The target was a DNA binding domain-containing protein of the excisionase family from Brevibacterium, and the sequence used may be one domain of it. The binder was a 119-residue nanobody.

Target: MSDSPMRPRAYSTTDAAKYLGISRHTLEAWRVQGRGPAYRRLGTGHAARAMYLVEDLDSWIDSLETVGGGR

Starting nanobody: QVQLVESGGGLVQAGGTLKLSCAASGSEVSFVKQAWYRQAPGKQRELVASILLLGPATYADSVKGRFTISKDNAENTLYLRMNSLKPEDTAVYYCKALRLTDEGAYNYWGQGTQVTVSS

Predicted complex (target, then binder):
Amino acid sequence: MSDSPMRPRAYSTTDAAKYLGISRHTLEAWRVQGRGPAYRRLGTGHAARAMYLVEDLDSWIDSLETVGGGR
Amino acid sequence: QVQLVESGGGLVQAGGTLKLSCAASGSEVSFVKQAWYRQAPGKQRELVASILLLGPATYADSVKGRFTISKDNAENTLYLRMNSLKPEDTAVYYCKALRLTDEGAYNYWGQGTQVTVSS
């Protein structure tokens, strides 16, 4: 039976928000505030779309687990 | 309030199997990442396995092929099935869960469950 090793390498804002467990509007606000995971823009002007690479989402999640002193 | 409670630890002979559970109270909480860590006496706590909300699992090299992490979203429970146990797997096992909210990220840890593997 198939497993599912193939995941999208990049998510739309809606899918990235679902991946993170937050609202799409929160993720959009984080972009405006300069917070949250790294993203890329496709297109120009007001039509530009934000795309989130899975690796950047995961890296950002890992950064929230600080490697501080008493782990 | 979110609390994690591990269970399923105990004493087992080498080659044996155990299944650990980690139940989350506050039943409608989702986690972006859940994990099992372990800590042997006098050693640093180490990652054993992790699983993403919608994604795959990752394992420490020392447990690959022997341990399986899984979750039951309906029961809000994380599992670790441990096969072919070795004395070096003896440790306190902790579950960890990472939750994101509109206000920030929160890490939750369980109290731990002892696993002892006798030779």

The site was a mostly helical surface, with hydrophobic Leu20, Trp60 and Ile61 alongside acidic Asp58, Asp62 and Glu65. At the start, the nanobody's CDR1 lay against the target's Leu20, Ile61, Asp62 and Glu65, CDR2 against Arg7, Tyr19 and Asp58, and CDR3 against Leu20, Thr26, Trp60 and Glu65. Numbering ran sequentially along each chain, without an antibody scheme.

All structures and effects on binding came from a prediction model, so they are plausible guesses rather than measurements. Each design changed the running best, initially the starting nanobody, and was compared with it.

## Design 1: Leu53→Lys

With Leu53→Lys in CDR2, predicted affinity rose. The leucine had only grazed the target's Lys18 and Tyr19, whereas the lysine packed against Tyr19. Its long, flexible chain probably suited the aromatic ring while leaving the charged tip in water. The binder's Asp102 also traded packing on target Thr26 for Ile22. This design became the running best.

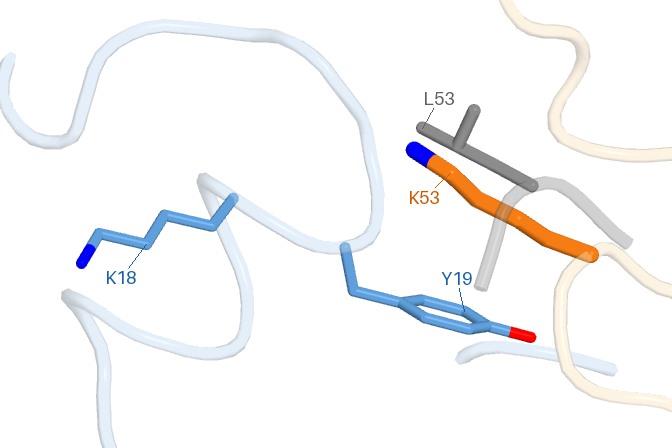
Leu53→Lys beside Lys18 and Tyr19, with the old side chain in gray, the new one in orange and target residues in blue. Here and below, any dashes link polar atoms that lie close in one sampled model; a bond that most other predictions lack is treated as absent in the text.

## Design 2: Lys33→Arg + Leu52→Arg

Lys33→Arg in CDR1 and Leu52→Arg in CDR2 left predicted affinity about level. Arg33 kept the lysine's packing and its salt bridge to target Asp62, adding another to Glu65. Arg52 still lay against target Asp58 and formed salt bridges with it and Asp62. The cost of stripping water from these charges may have cancelled their attraction, and packing on target Arg7 and Ile22 was lost. Neither change was kept.

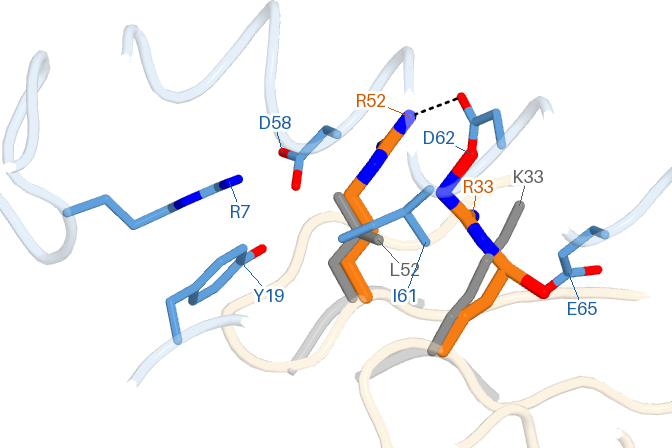
Lys33→Arg and Leu52→Arg with target Asp58, Ile61, Asp62 and Glu65.

## Design 3: Leu98→His

Predicted affinity fell with Leu98→His in CDR3. The leucine had lightly brushed the target's Ile61, Leu64 and Glu65. Histidine packed on Ile61 and the binder's Ala105 reached Leu64, but the pose shifted. A rigid, polar ring may have fitted this spot poorly, and the change was dropped.

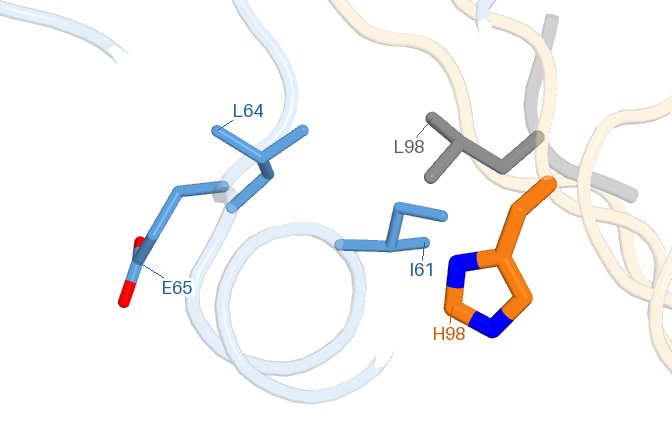
Leu98→His near target Ile61, Leu64 and Glu65.

## Design 4: Leu98→Tyr + Leu100→Ala

Two CDR3 changes, Leu98→Tyr and Leu100→Ala, sent predicted affinity sharply down. The model could no longer place the nanobody reliably, so there were no new contacts to read. Leu100 had covered the target's Leu20, Ile22 and Trp60, which alanine was probably too short to do, while tyrosine added bulk where Leu98 had made little contact. Either could have been responsible, and both were discarded.

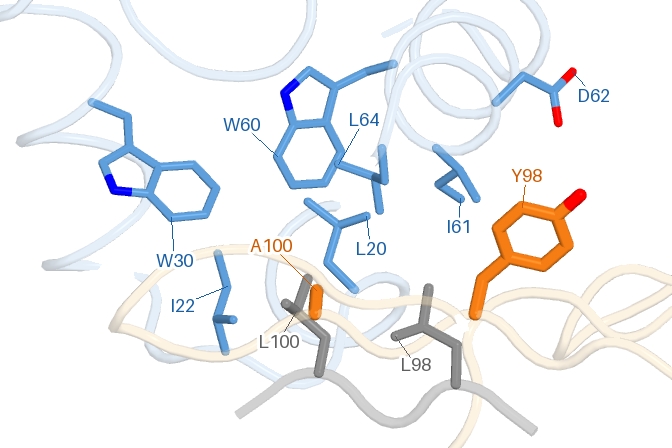
Leu98→Tyr and Leu100→Ala with target Leu20, Ile22, Trp60, Ile61 and Leu64.

## Design 5: Leu52→Ile + Asp102→Glu

Pairing Leu52→Ile with Asp102→Glu in CDR3 lowered predicted affinity. Ile52 added target Ile61 to the existing contact with Asp58. Asp102 had packed on target Ile22 and hydrogen-bonded to Thr26 and the Ser23 backbone, but glutamate merely rested against Thr26. The pose moved and the binder's Pro56 left target Arg7. The lost hydrogen bonds were a plausible cause, though the pairing left that open. The running best stood.

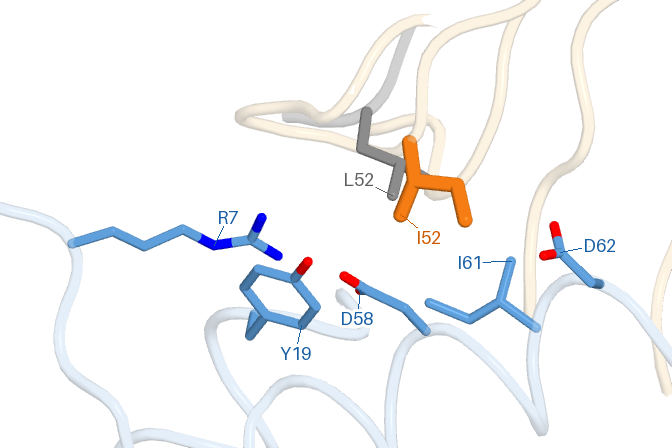
Leu52→Ile with target Asp58, Ile61 and Asp62.

## Design 6: Leu100→Tyr

Leu100→Tyr alone caused a steep fall in predicted affinity. The leucine's packing on target Leu20, Ile22 and Trp60 gave way to a complex with no dependable arrangement. This hydrophobic patch presumably could not accommodate a large ring tipped with a hydroxyl. Leucine stayed.

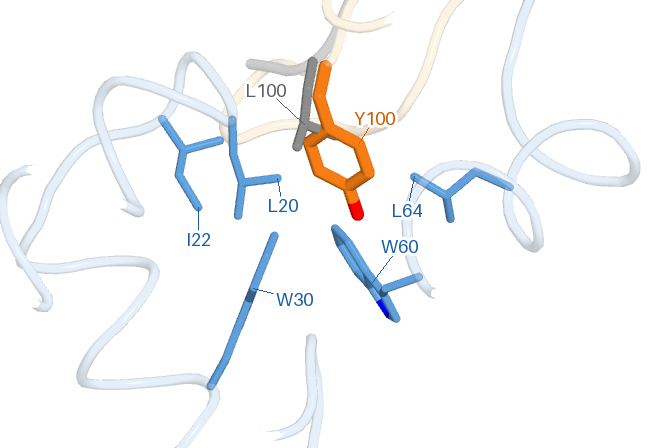
Leu100→Tyr beside target Leu20, Ile22 and Trp60.

## Design 7: Leu52→Asn + Leu100→Phe

Predicted affinity declined under Leu52→Asn + Leu100→Phe. Asn52 remained against target Asp58 and added a hydrogen bond to Asp62. Phe100 held target Leu20 and Trp60 but exchanged Ile22 for Leu64. The binder's Asp102 gained a hydrogen bond to Ser23 while losing Ile22, and its Pro56 lost Arg7. An aromatic ring could evidently sit at position 100, but the fall could not be assigned to either change. Both were set aside.

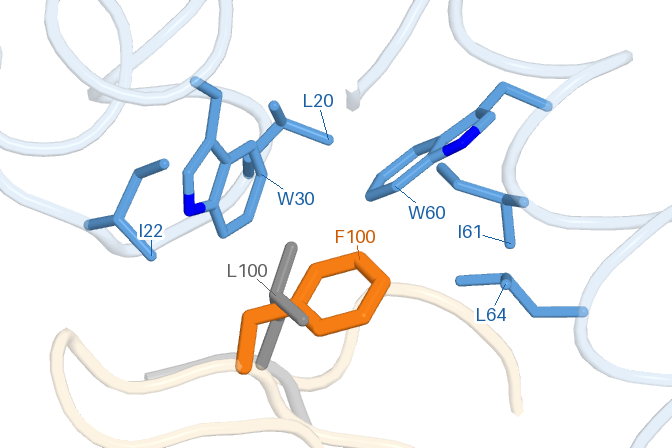
Leu100→Phe among target Leu20, Ile22, Trp60 and Leu64.

## Design 8: Leu52→Glu

With Leu52→Glu, predicted affinity fell. Glutamate packed on target Asp58 as leucine had, but brought a negative charge close to both Asp58 and Asp62. Repulsion probably outweighed the new packing of the binder's Asp102 on Thr26 and Ala105 on Leu64. The change was not retained.

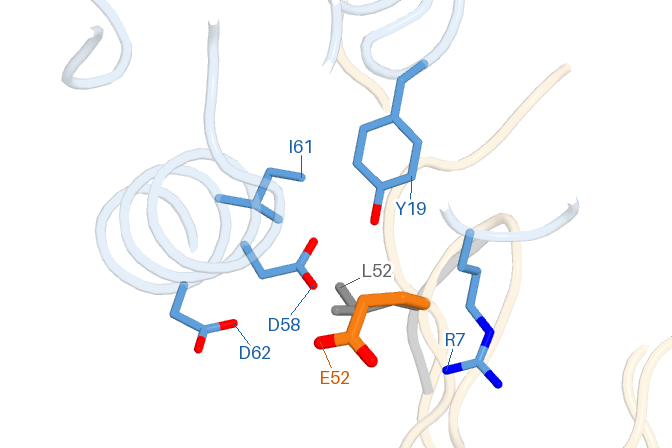
Leu52→Glu next to target Asp58 and Asp62.

## Design 9: Thr101→Asn

Thr101→Asn in CDR3 made little difference to predicted affinity. Both small polar side chains only skimmed the target's Gly21 and Ile22, so little seemed to be at stake, although the neighbouring Asp102 stopped packing on Ile22. Threonine remained in the running best.

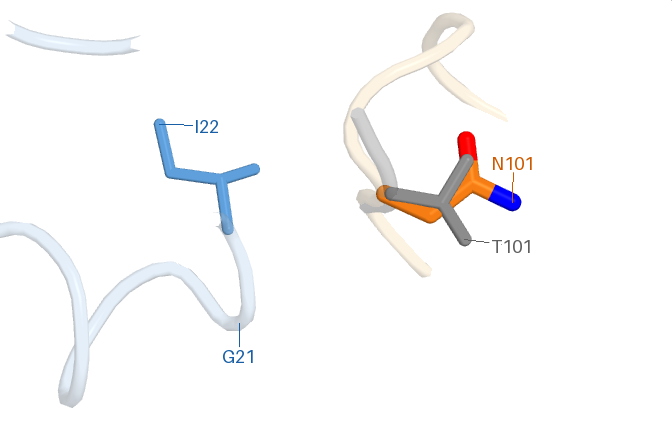
Thr101→Asn near target Gly21 and Ile22.

## Design 10: Leu52→Phe + Ala105→His

Leu52→Phe together with Ala105→His in CDR3 raised predicted affinity. Where leucine had packed only on target Asp58, phenylalanine spanned Asp58, Ile61 and Asp62. His105 reached target Leu64, whereas alanine had made no lasting contact. The binder's Leu54 also gained target Val54, while Pro56 lost Arg7. Both larger side chains plausibly helped by covering more of the helix, but their shares were not separable. Both joined Lys53 in the running best.

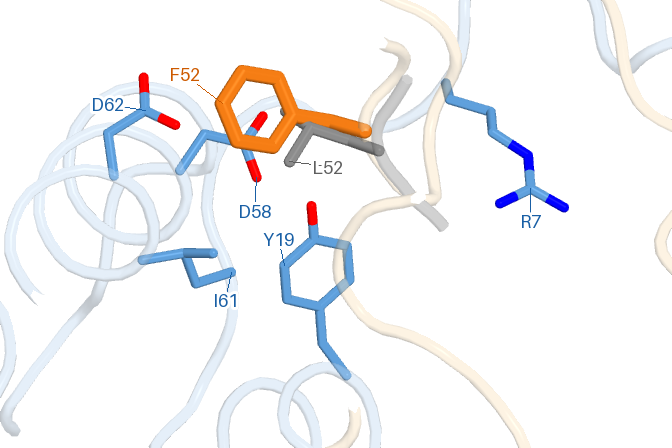
Leu52→Phe with target Asp58, Ile61 and Asp62.

## Design 11: Leu54→His + Thr101→Asn

Predicted affinity held steady with Leu54→His in CDR2 plus Thr101→Asn. Leu54 had packed on the target's Tyr11, Tyr19 and Val54, and histidine kept only Tyr19. Asn101 stayed marginal, and the binder's Lys33 replaced Leu98 in packing on target Glu65. The leucine's wider hydrophobic contact therefore seemed dispensable. Neither change was carried forward.

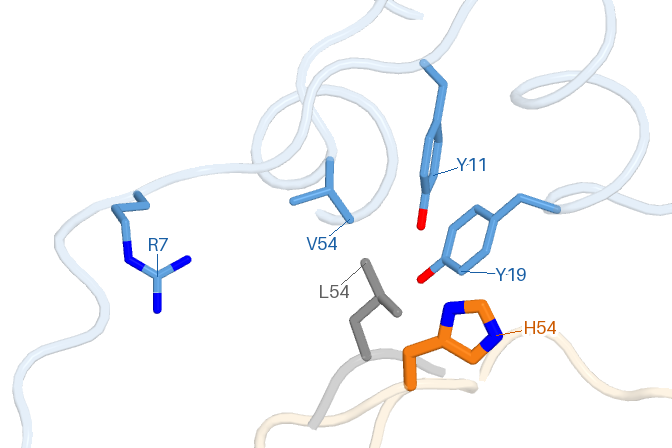
Leu54→His beside target Tyr11, Tyr19 and Val54.

## Design 12: Pro56→Tyr + Thr101→Ile

After Pro56→Tyr in CDR2 and Thr101→Ile, predicted affinity plunged. Old and new side chains alike made only glancing contacts: position 56 moved from target Asp58 to Arg7, and position 101 from Gly21 and Ile22 to Ile22 and Trp30. The pose shifted, bringing new hydrogen bonds to target Lys18 and Trp30 but costing packing on Asp62, Val54 and Ile22. Removing proline may have loosened CDR2, though the contacts did not single out a cause. Both changes were dropped.

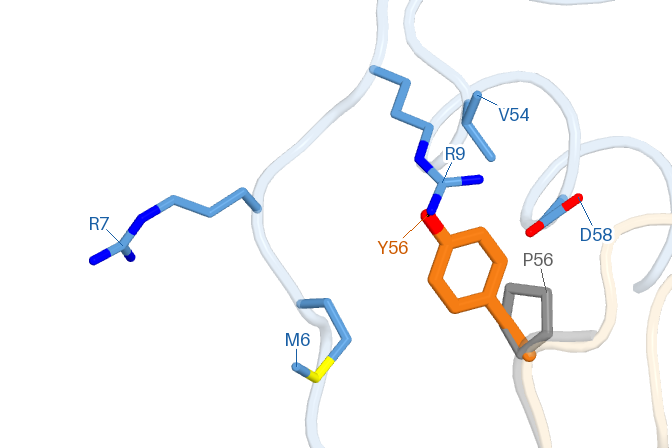
Pro56→Tyr near target Arg7 and Asp58, with the old binder laid onto the new pose.

## Design 13: Leu98→Val

Leu98→Val left predicted affinity essentially unchanged. The shorter valine gave up the leucine's packing on target Glu65 and made no consistent contact of its own. That packing was apparently worth little, and this position seemed to tolerate a smaller aliphatic group better than the rings tried earlier. Leucine was retained.

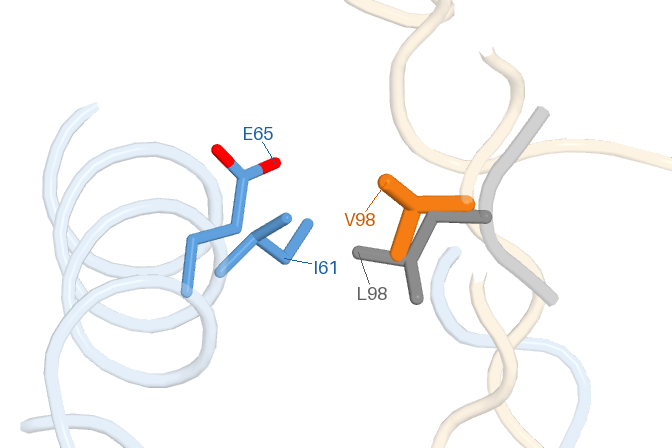
Leu98→Val near target Ile61 and Glu65.

## Design 14: Asp102→Tyr

Asp102→Tyr brought predicted affinity down. Aspartate had packed on target Ile22 and hydrogen-bonded to Thr26 and to both the backbone and side chain of Ser23. Tyrosine instead packed on Thr26, hydrogen-bonded to target Gln33 and used its backbone to bond with Trp30 and Arg35. Other hydrogen bonds appeared at target Lys18 and Arg7, while packing on Val54 and Glu65 vanished. The new bonds apparently could not replace the short carboxylate's close fit, so aspartate stayed.

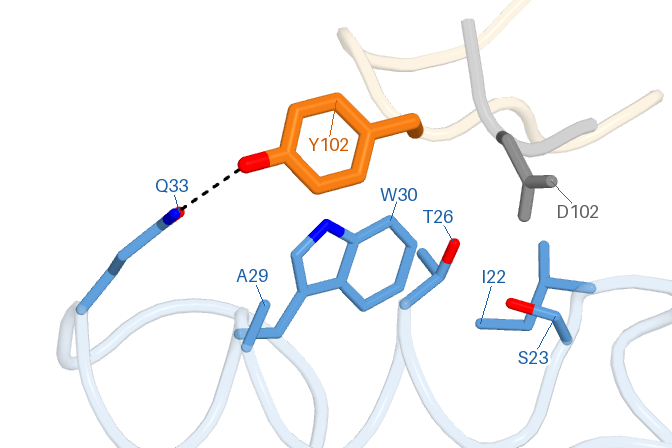
Asp102→Tyr with target Ile22, Ser23, Thr26, Trp30 and Gln33.

## Design 15: Leu54→Ser

Predicted affinity rose with Leu54→Ser. Serine gave up the leucine's packing on target Tyr11 and Val54 but stayed against Tyr19. It hydrogen-bonded to Tyr19 through both backbone and side chain, and to target Asp58 as well. A small hydroxyl probably satisfied these polar groups in a way that neither leucine nor the bulkier histidine had. The change entered the running best.

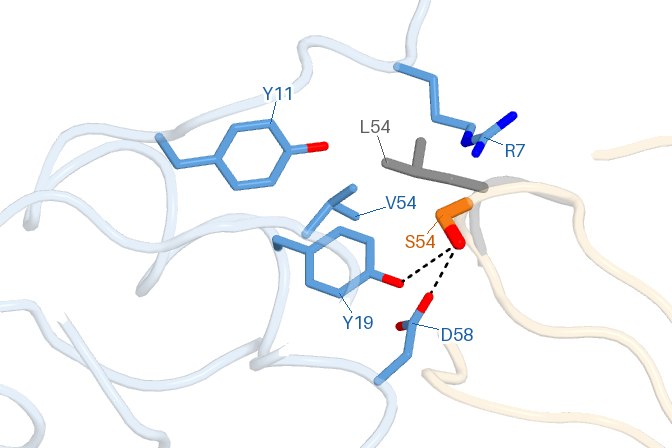
Leu54→Ser with target Tyr11, Tyr19, Val54 and Asp58.

## Design 16: Thr101→Asn

On this new background, Thr101→Asn had no clear effect on predicted affinity. Asparagine, like threonine, only brushed target Gly21 and Ile22, consistent with a position at the rim of the interface. It was not kept.

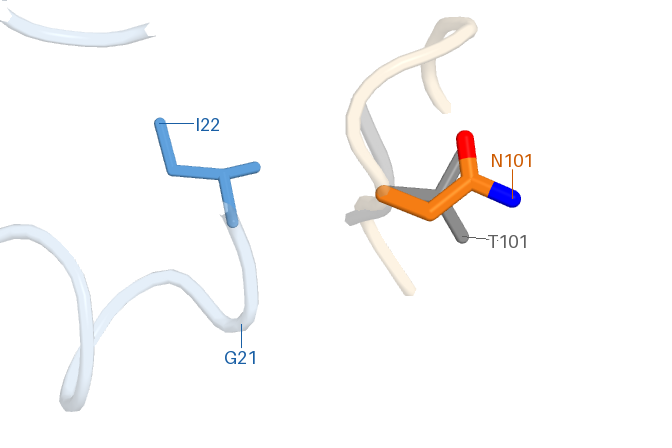
Thr101→Asn beside target Gly21 and Ile22.

## Design 17: Leu100→Ile

With Leu100→Ile, predicted affinity stayed about the same. Leucine by then packed on target Leu20, Trp60 and Leu64, and isoleucine met the same residues. Matching size and hydrophobicity seemed to matter more than where the chain branched. The running best kept leucine.

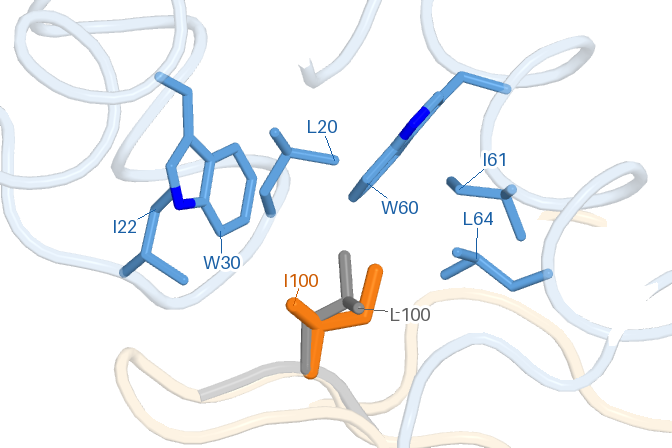
Leu100→Ile among target Leu20, Trp60 and Leu64.

## Design 18: Phe52→Glu

Phe52→Glu cut predicted affinity severely. The ring's packing across target Asp58, Ile61 and Asp62 shrank to Asp58 alone, and a carboxylate again sat near both aspartates. In CDR3, Leu98 moved from target Glu65 to Ile61 and Leu64, and Leu100 from Leu64 to Ile22. Repulsion combined with lost packing probably made this fall larger than that of design 8. Phenylalanine remained.

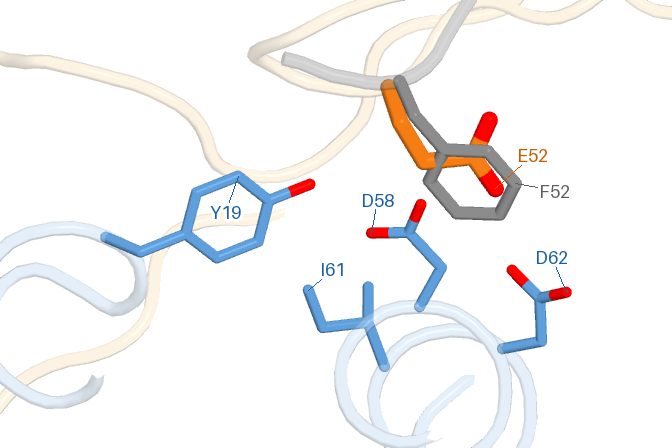
Phe52→Glu with target Asp58, Ile61 and Asp62.

## Design 19: Asn107→Phe

Predicted affinity hardly moved with Asn107→Phe in CDR3. Asparagine had made no persistent contact, and phenylalanine packed on target Glu65 while the binder's Leu98 ceased to. One modest contact appeared to replace another, and the change was left out.

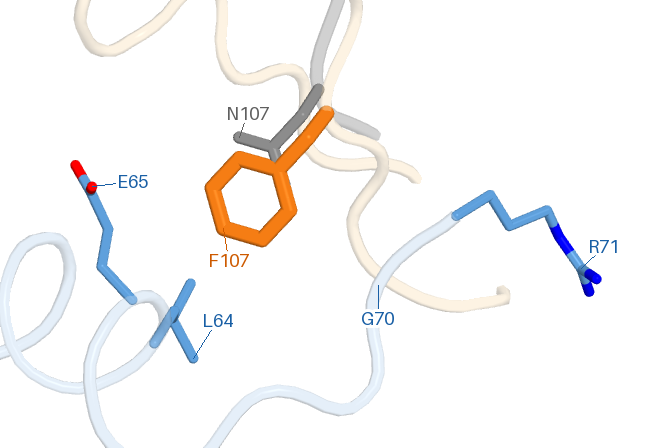
Asn107→Phe near target Leu64, Glu65 and Arg71.

## The overall best

Design 15 was the overall best, carrying Leu52→Phe + Leu53→Lys + Leu54→Ser + Ala105→His. Its predicted affinity was far above that of the starting nanobody, and its interface was modelled with confidence.

Final nanobody: QVQLVESGGGLVQAGGTLKLSCAASGSEVSFVKQAWYRQAPGKQRELVASIFKSGPATYADSVKGRFTISKDNAENTLYLRMNSLKPEDTAVYYCKALRLTDEGHYNYWGQGTQVTVSS

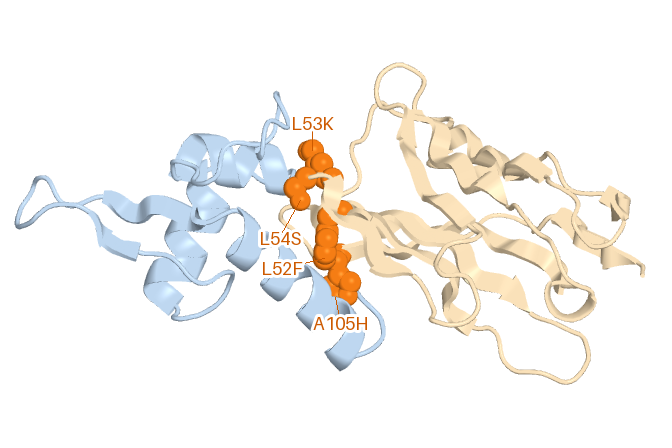
The whole final complex, with the target in pale blue, the binder in pale orange and the side chains that differ from the start as orange spheres.

## What this target wanted

The predictions favored a medium-sized aliphatic side chain at binder position 100, leucine or isoleucine, against the target's Leu20, Trp60 and Leu64. They also favored aspartate at 102, hydrogen-bonded to target Ser23 and Thr26. In CDR2, the preferred combination was phenylalanine at 52 across target Asp58, Ile61 and Asp62, lysine at 53 against Tyr19, and serine at 54 bonding to Tyr19 and Asp58.

Around these, the binder's Val32 packed on target Leu20 and Ile61, Lys33 formed salt bridges with Asp62 and Glu65, and Lys96 formed one with Glu65. Its His105 packed on target Leu64 and made a backbone hydrogen bond with Arg71, against which its Tyr106 also lay. These contacts were modelled but not tested one at a time, and His105 was only ever introduced along with Phe52.

The predictions argued most clearly against negative charge at binder position 52, tyrosine at 100 or 102, and histidine at 98. Alanine or phenylalanine at 100, glutamate at 102, tyrosine at 56 or 98, isoleucine at 101, and isoleucine or asparagine at 52 appeared only in unfavorable pairs, so those warnings were less certain. Extra salt bridges and rim contacts brought no predicted gain by their mere presence, and the models seemed to reward side chains whose size and polarity matched the patch in front of them.